# Side-chain changes in a minibinder for a Bacillaceae putative quinol monooxygenase

Target, a putative quinol monooxygenase or one domain of it: MHMVHVAIHVKEEFITPFKEAIKENASHSIQEEGVIAFDVLQDQEDNKRFTLVEIYKTPQDQKRHRETDHFLRFKSVIPQMLAEPYTIQTFDRIFSGIPRT

Starting minibinder, 77 residues: DNETEEAISKEKARLLLEIMRVSRKLGISSKKTNEYLAIANKALQGAKLKSAKEAKAEIAKIRKLLKKHGLDLSKNR

Computed backbone of the complex, before any changes:
Amino acid sequence: MHMVHVAIHVKEEFITPFKEAIKENASHSIQEEGVIAFDVLQDQEDNKRFTLVEIYKTPQDQKRHRETDHFLRFKSVIPQMLAEPYTIQTFDRIFSGIPRT
Amino acid sequence: DNETEEAISKEKARLLLEIMRVSRKLGISSKKTNEYLAIANKALQGAKLKSAKEAKAEIAKIRKLLKKHGLDLSKNR
């Protein structure tokens, strides 16, 4: 599995528009064959900060995701909303500890 | 200044989100929607905007251009 965190910091006036844009991208992203999970998290203490928790079957599936029409739409709109450049981290999952939900 | 640049960015973001929303409501394909977004982004990149007023004027021109290409944003609901 290919685990990705994306840290995003938006300008205050763009919180609501950003949530609209990212939900649109996320709703299509979870339909991709190679996407296992696509969570959008808003920081409880700073509502301008978001973390995307993305899980792909392979690194190549992340590359395919970034070529999709829904990602390209998202990429076309969000630069105007950012307070600073987003950052990306990738991880190996060394333990999976999510209990039954 | 920062306030002016933020106001310009707000107007640009508003247009781009509107293109997405209207395209979805009209059932326009993802590929065609991306074509409309590319038209808008190219026009916005080519303009040297110094105020929100100039951004709104340029956006009005872009709305007419999009209508010529088949997307009428005045029918936003």

The target site considered here combined loop residues Lys11, Glu13 and Phe14 with two helical stretches: Pro17, Glu20 and Glu24 in one, and Asp69, Leu72, Arg73, Ser76, Val77, Gln80 and Met81 in the other. Every structure and binding outcome below was computed, and nothing was measured. The starting design, which could not be placed reliably on the target, served as the first lead.

## A13D/R24S

Once A13D/R24S was introduced, the predicted interaction with the target weakened. The binder's first helix gained a carboxylate and lost an arginine. Neither design had a dependable binding geometry, so contacts could not explain the decline.

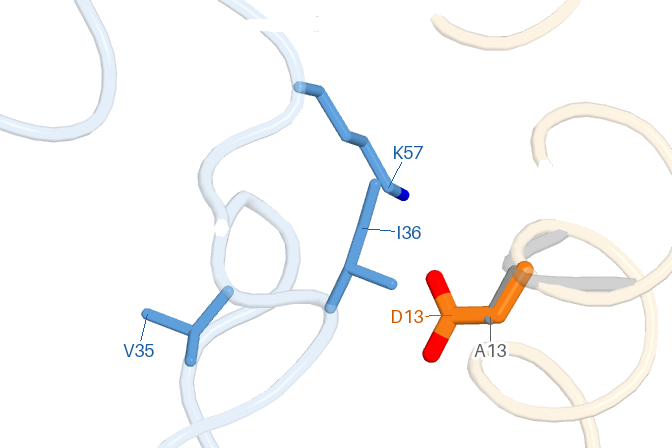
A13D near target Val35, Ile36 and Lys57, with the old binder laid onto the new pose; close-ups show old side chains gray, new ones orange and target residues blue. The close-ups each come from a single predicted structure, whose polar contacts are dashed; a bond that most other predictions lack is treated as absent in the text.

## A13T/M20Y/R21Y

Predicted binding strength for A13T/M20Y/R21Y seemed lower than for the current lead. A small polar residue and two aromatic rings entered the first helix, but placement remained uncertain and gave no explanation.

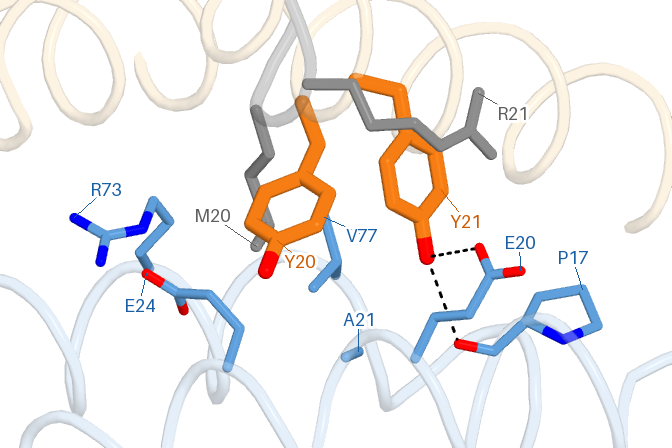
M20Y/R21Y with target Pro17, Glu20, Glu24, Arg73 and Val77.

## E6K/S9D

In predicted binding, the E6K/S9D variant was essentially unchanged. Reversing one charge and adding another early in the first helix left the binder without a settled position.

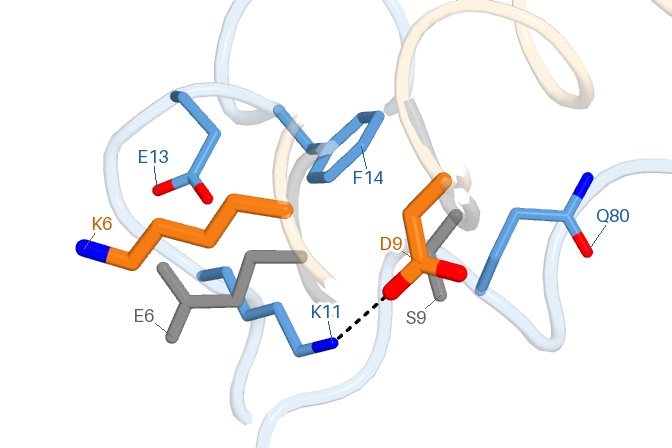
E6K/S9D with target Lys11, Glu13, Phe14 and Gln80.

## K10S/L37F

With K10S/L37F introduced, the modelled interaction persisted at about the same strength. Contacts could now be assigned: binder Ser10 lay against target Phe14, and binder Phe37, in the second helix, against target Arg73, Ser76 and Val77. They brought no clear advantage, and the starting design remained the lead.

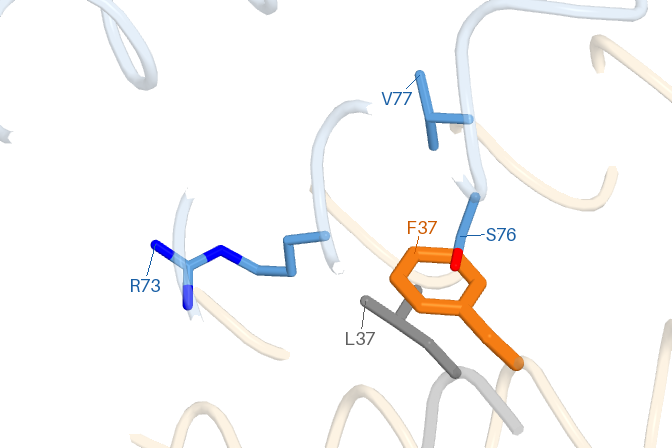
L37F with target Arg73, Ser76 and Val77.

## A13V/S30D

Binding for A13V/S30D was predicted to be stronger than for the current lead. Where placement had been uncertain, binder Val13 now nestled against target Phe14, Gln80 and Met81, a largely nonpolar patch suited to its branched side chain. In the second helix, binder Asp30 formed a salt bridge with target Arg73, despite lying near the like-charged Asp69.

The two changes plausibly anchored one helix each, although their contributions were not separated. This variant became the current lead.

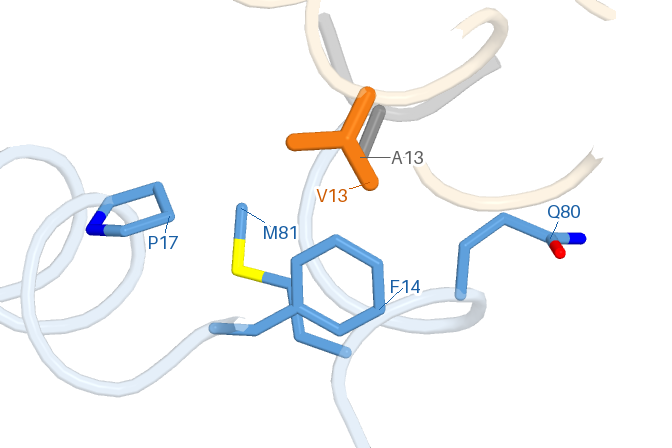
A13V with target Phe14, Pro17, Gln80 and Met81.

## N34Q/L37D

The N34Q/L37D variant was greatly impaired in predicted binding. In the lead, binder Asn34 hydrogen-bonded to the target backbone at Asp69 and Arg73, while binder Leu37 rested against target Arg73, Ser76 and Val77. The variant had no reliable placement. A longer amide may have overshot the backbone, and a carboxylate would be costly to bury beside valine.

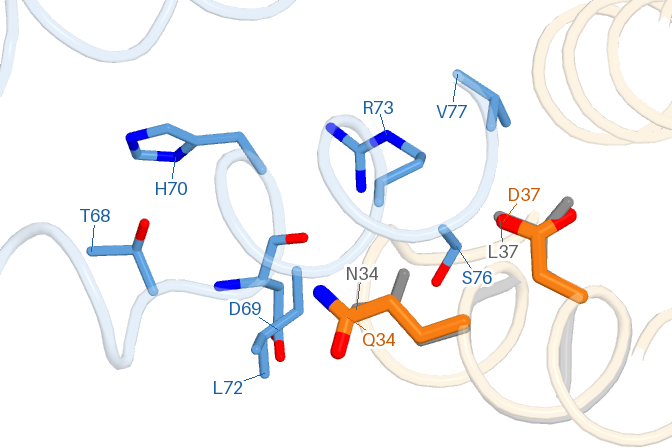
N34Q/L37D, laid onto the earlier design's pose, with target Asp69, Arg73, Ser76 and Val77.

## R24A/N34R/L37M

Once R24A/N34R/L37M was introduced, the predicted interaction weakened sharply and the binding geometry became uncertain. Binder Arg24 had only grazed target Glu24, so the second-helix changes were likelier causes. Arginine at binder position 34 put a long cation where a compact amide had met target Arg73, while methionine at 37 kept the nonpolar character but altered the shape.

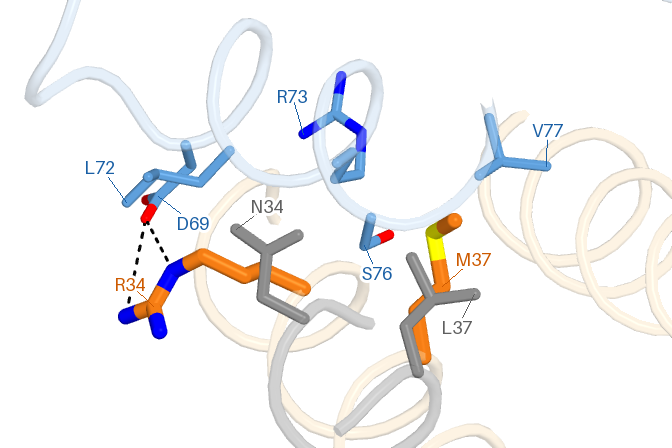
N34R/L37M with target Asp69, Leu72, Arg73, Ser76 and Val77.

## L16Q/D30E

Modelled binding strength for L16Q/D30E seemed lower than for the current lead. Binder Glu30 kept the salt bridge to target Arg73, reached His28 and hydrogen-bonded to the His70 backbone. Binder Gln16 still touched target Val77, but with a polar side chain, and neighbouring binder Leu17 lost contact with target Val77 and Met81. The added polar contacts may not have repaid the lost hydrophobic packing.

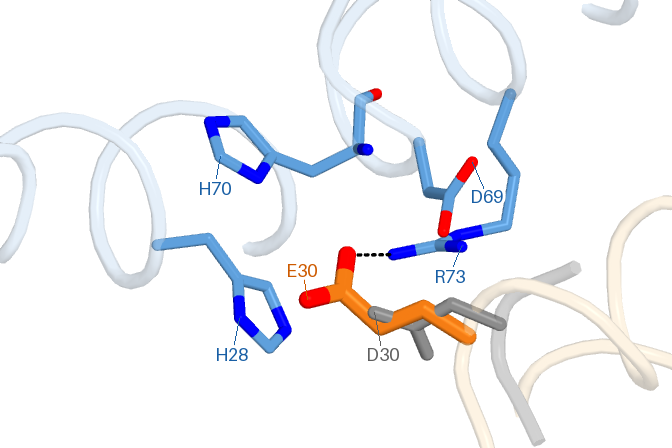
D30E with target His28, Asp69, His70 and Arg73.

## E6D/L37E

In predicted binding, E6D/L37E was severely impaired, and it lacked a dependable placement. Binder Glu6 had sat beside the like-charged target Glu13, a mismatch that aspartate would not relieve. Glutamate at binder position 37 replaced the leucine covering target Val77. As with aspartate there, burial of a charge was a plausible penalty, even with target Arg73 nearby.

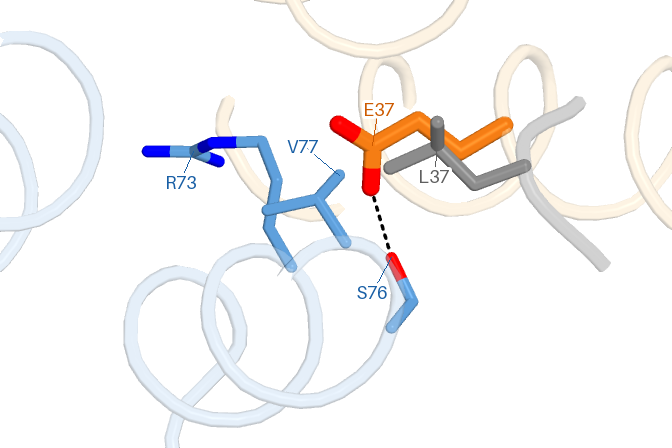
L37E with target Arg73, Ser76 and Val77.

## D30Y/N41S

Introducing D30Y/N41S greatly weakened the modelled interaction. Binder Asp30 had paired with target Arg73, and binder Asn41 had hydrogen-bonded to the backbone of target Ser76. Tyrosine could not supply the charge, and serine may have been too short for the hydrogen bond. No trustworthy arrangement emerged.

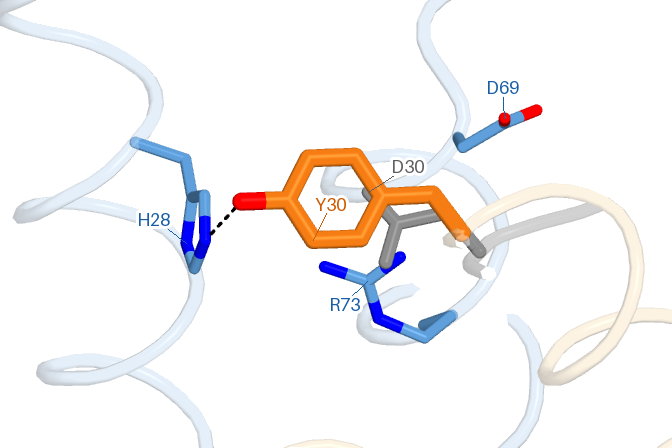
D30Y with target His28, Asp69 and Arg73.

## K12A/R21P

Predicted binding strength for K12A/R21P seemed far lower than for the current lead, with no settled geometry. Binder Lys12 had lain along target Gln80, and binder Arg21 had formed a salt bridge with target Glu20. Besides removing that charge, proline could have distorted the first helix, since it lacks the backbone NH needed for helical hydrogen bonding.

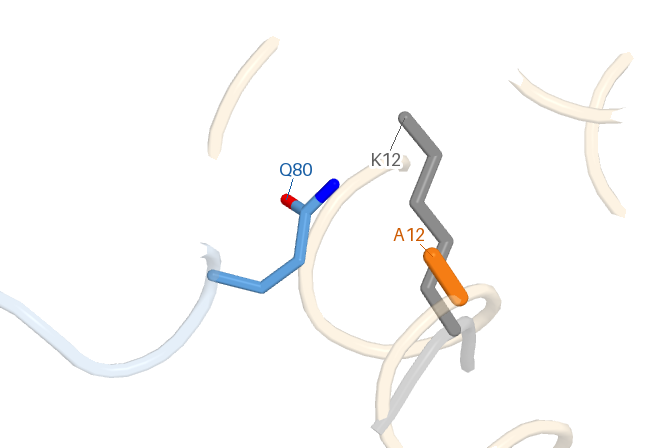
K12A with target Gln80.

## E6K/S9D/K12R

The E6K/S9D/K12R variant was improved in predicted binding. Binder Lys6 replaced a like-charged neighbour of target Glu13 with a complementary one. Binder Asp9 gave up serine's hydrogen bond to target Gln80 but gained a salt bridge with target Lys11, staying against Phe14. Binder Arg12 preserved the contact with target Gln80. Some contacts elsewhere lapsed, including that between binder Met20 and target Val77.

E6K/S9D had made little difference in the starting design. Its charge matching may have required an already anchored binder, or K12R may have contributed. All three changes were carried forward in the new lead.

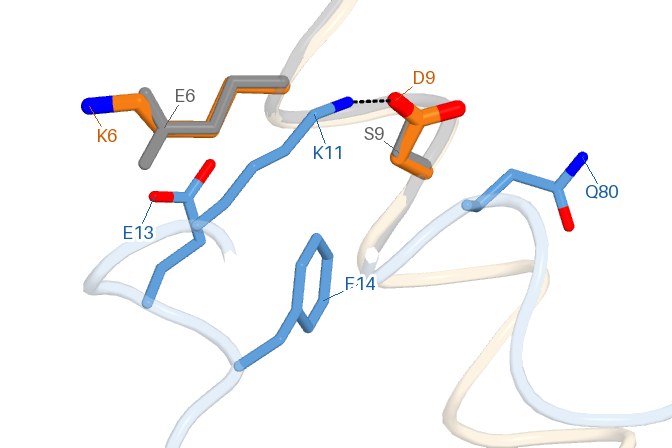
E6K/S9D with target Lys11, Glu13, Phe14 and Gln80.

## L16M/L17N/R21H

Once L16M/L17N/R21H was introduced, the predicted interaction weakened drastically and could no longer be located reliably. Binder Leu16 had touched target Val77, and binder Leu17 had covered target Pro17, Val77 and Met81. Asparagine would suit that nonpolar surface poorly, while a mostly neutral histidine at binder position 21 would hardly replace arginine's salt bridge to target Glu20.

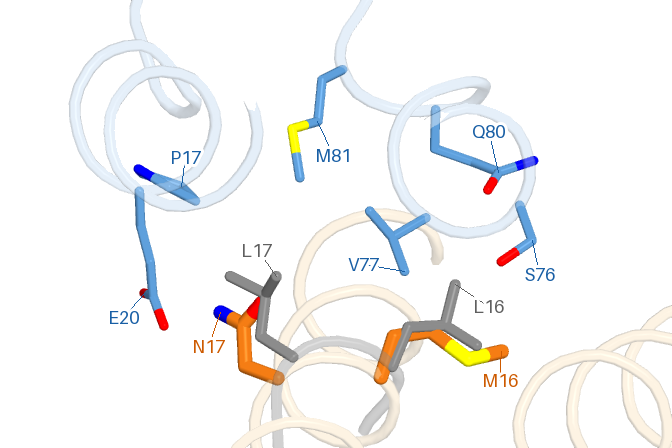
L16M/L17N, laid onto the earlier design's pose, with target Pro17, Val77 and Met81.

## K6N/K10Q

Computed binding strength for K6N/K10Q seemed lower than for the current lead. Both binder lysines had lain against target Glu13. Binder Asn6 hydrogen-bonded to that glutamate, but binder Gln10 lost touch with it and retained only target Phe14. Removing two positive charges beside an acidic residue probably cost more than the hydrogen bond returned.

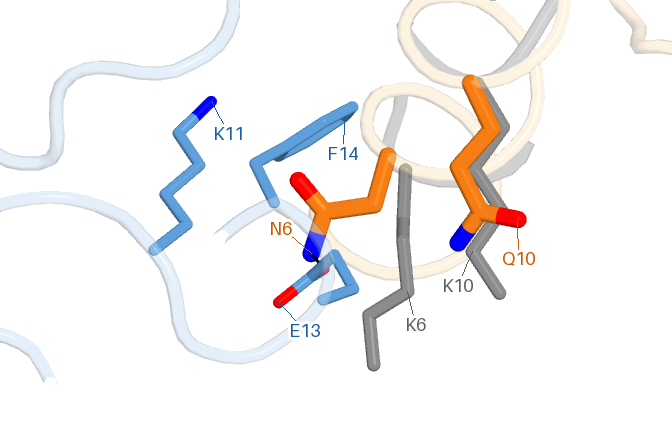
K6N/K10Q with target Lys11, Glu13 and Phe14.

## L16R/L17I/D30I

In predicted binding, L16R/L17I/D30I was heavily impaired, and its placement was uncertain. The changes put a charge where binder Leu16 had met target Val77, reshaped the nonpolar side chain at binder position 17, and removed the acid that paired with target Arg73. Any of these could have contributed.

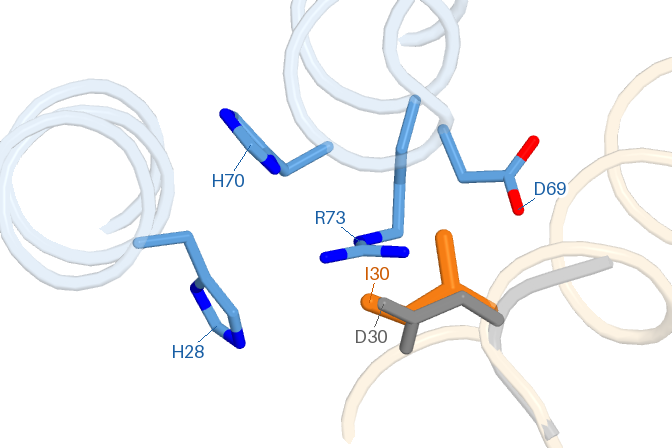
D30I, laid onto the earlier design's pose, with target His28, Asp69, His70 and Arg73.

## K6I/N34Y

With K6I/N34Y introduced, the modelled interaction weakened greatly, although the binder stayed on the site. Binder Ile6 touched target Glu13 without offering an opposite charge. Binder Tyr34 lay against target Leu72 and Arg73 but lost asparagine's hydrogen bond to the Asp69 backbone. New packing elsewhere, including binder Thr33 against target Arg73, apparently did not compensate.

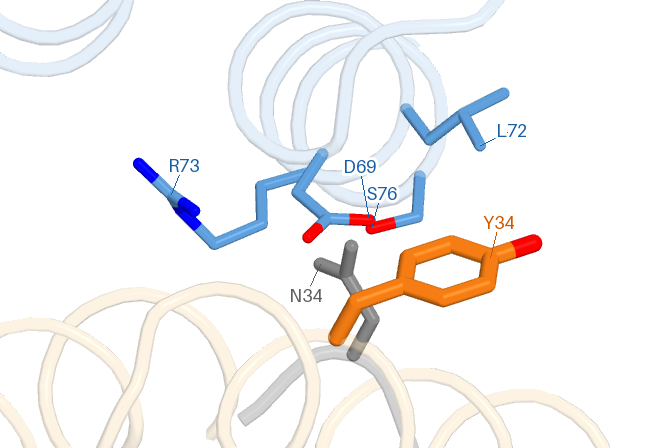
N34Y with target Asp69, Leu72, Arg73 and Ser76.

## N2K/Q45D

Predicted binding strength for N2K/Q45D seemed far higher than for the current lead. Neither binder position, 2 in the first helix or 45 in the second, touched the target consistently before or after, so contacts did not explain the gain. An effect on the fold or on long-range electrostatics was possible but unproven. This variant became the current lead.

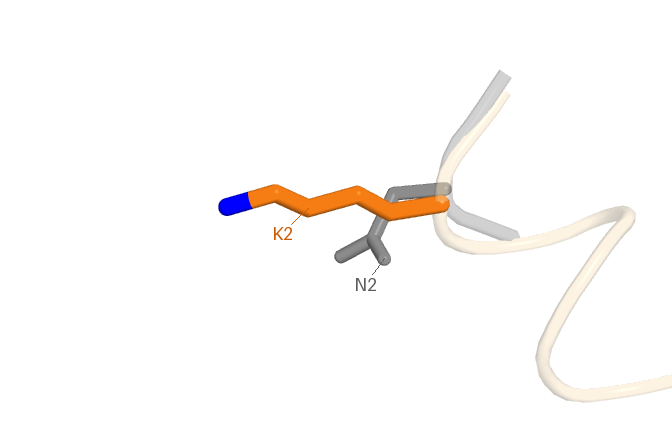
N2K, with no target residue close enough to be drawn.

## D30F/L37F

The D30F/L37F variant was greatly impaired in predicted binding. Binder Phe30 lay against target Asp69, Leu72 and Arg73 but could not keep the salt bridge. Binder Phe37 retained target Val77 while exchanging Arg73 for Ser76. Hydrogen bonds from binder Asn34 to the target Asp69 backbone and from binder Arg12 to target Gln80 also disappeared. The bulky rings may have displaced the polar anchors, though neither change was tested alone.

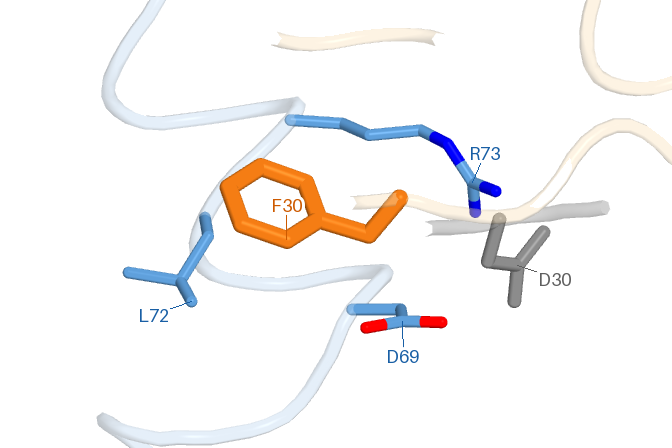
D30F with target Asp69, Leu72 and Arg73.

## The resulting design

The best design overall carried N2K/E6K/S9D/K12R/A13V/S30D/Q45D. It had a confidently modelled interface and was predicted to bind far better than the start.

Final sequence: DKETEKAIDKERVRLLLEIMRVSRKLGISDKKTNEYLAIANKALDGAKLKSAKEAKAEIAKIRKLLKKHGLDLSKNR

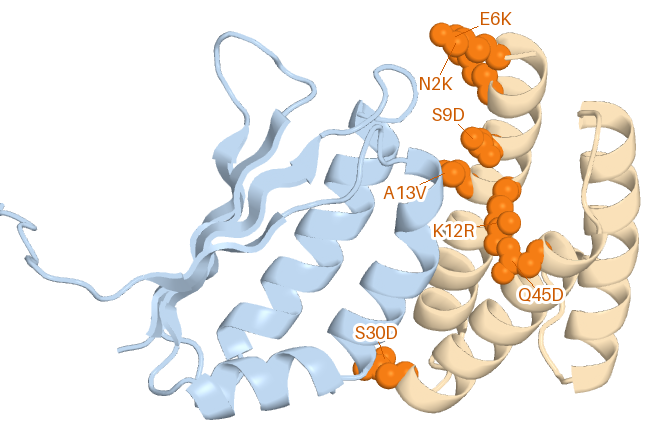
The final complex, with the target pale blue, the binder pale orange and side chains differing from the start as orange spheres.

## What the target asked of a binder

The predictions favored a nonpolar centre built from medium-sized side chains. Binder Val13, Leu16, Leu17 and Leu37 together covered target Phe14, Pro17, Val77 and Met81, with binder Met20 alongside target Glu24 and Arg73.

Around this centre, they favored complementary charges: binder Lys6 and Lys10 beside target Glu13, binder Asp9 opposite target Lys11, binder Arg21 opposite target Glu20, and binder Asp30 opposite target Arg73. Binder Asn34 and Asn41 supplied compact amides for the target backbone at Asp69 and Ser76, and binder Arg12 hydrogen-bonded to target Gln80. The Lys2/Asp45 pair was also favored, for reasons the interface did not reveal.

The predictions argued against polar or charged residues at binder positions 16, 17 and 37, larger side chains at 34, loss of the acid at 30, loss of positive charge near target Glu13, and proline within the first helix. Because every variant combined changes, these preferences were better supported as a pattern than as rules for single residues.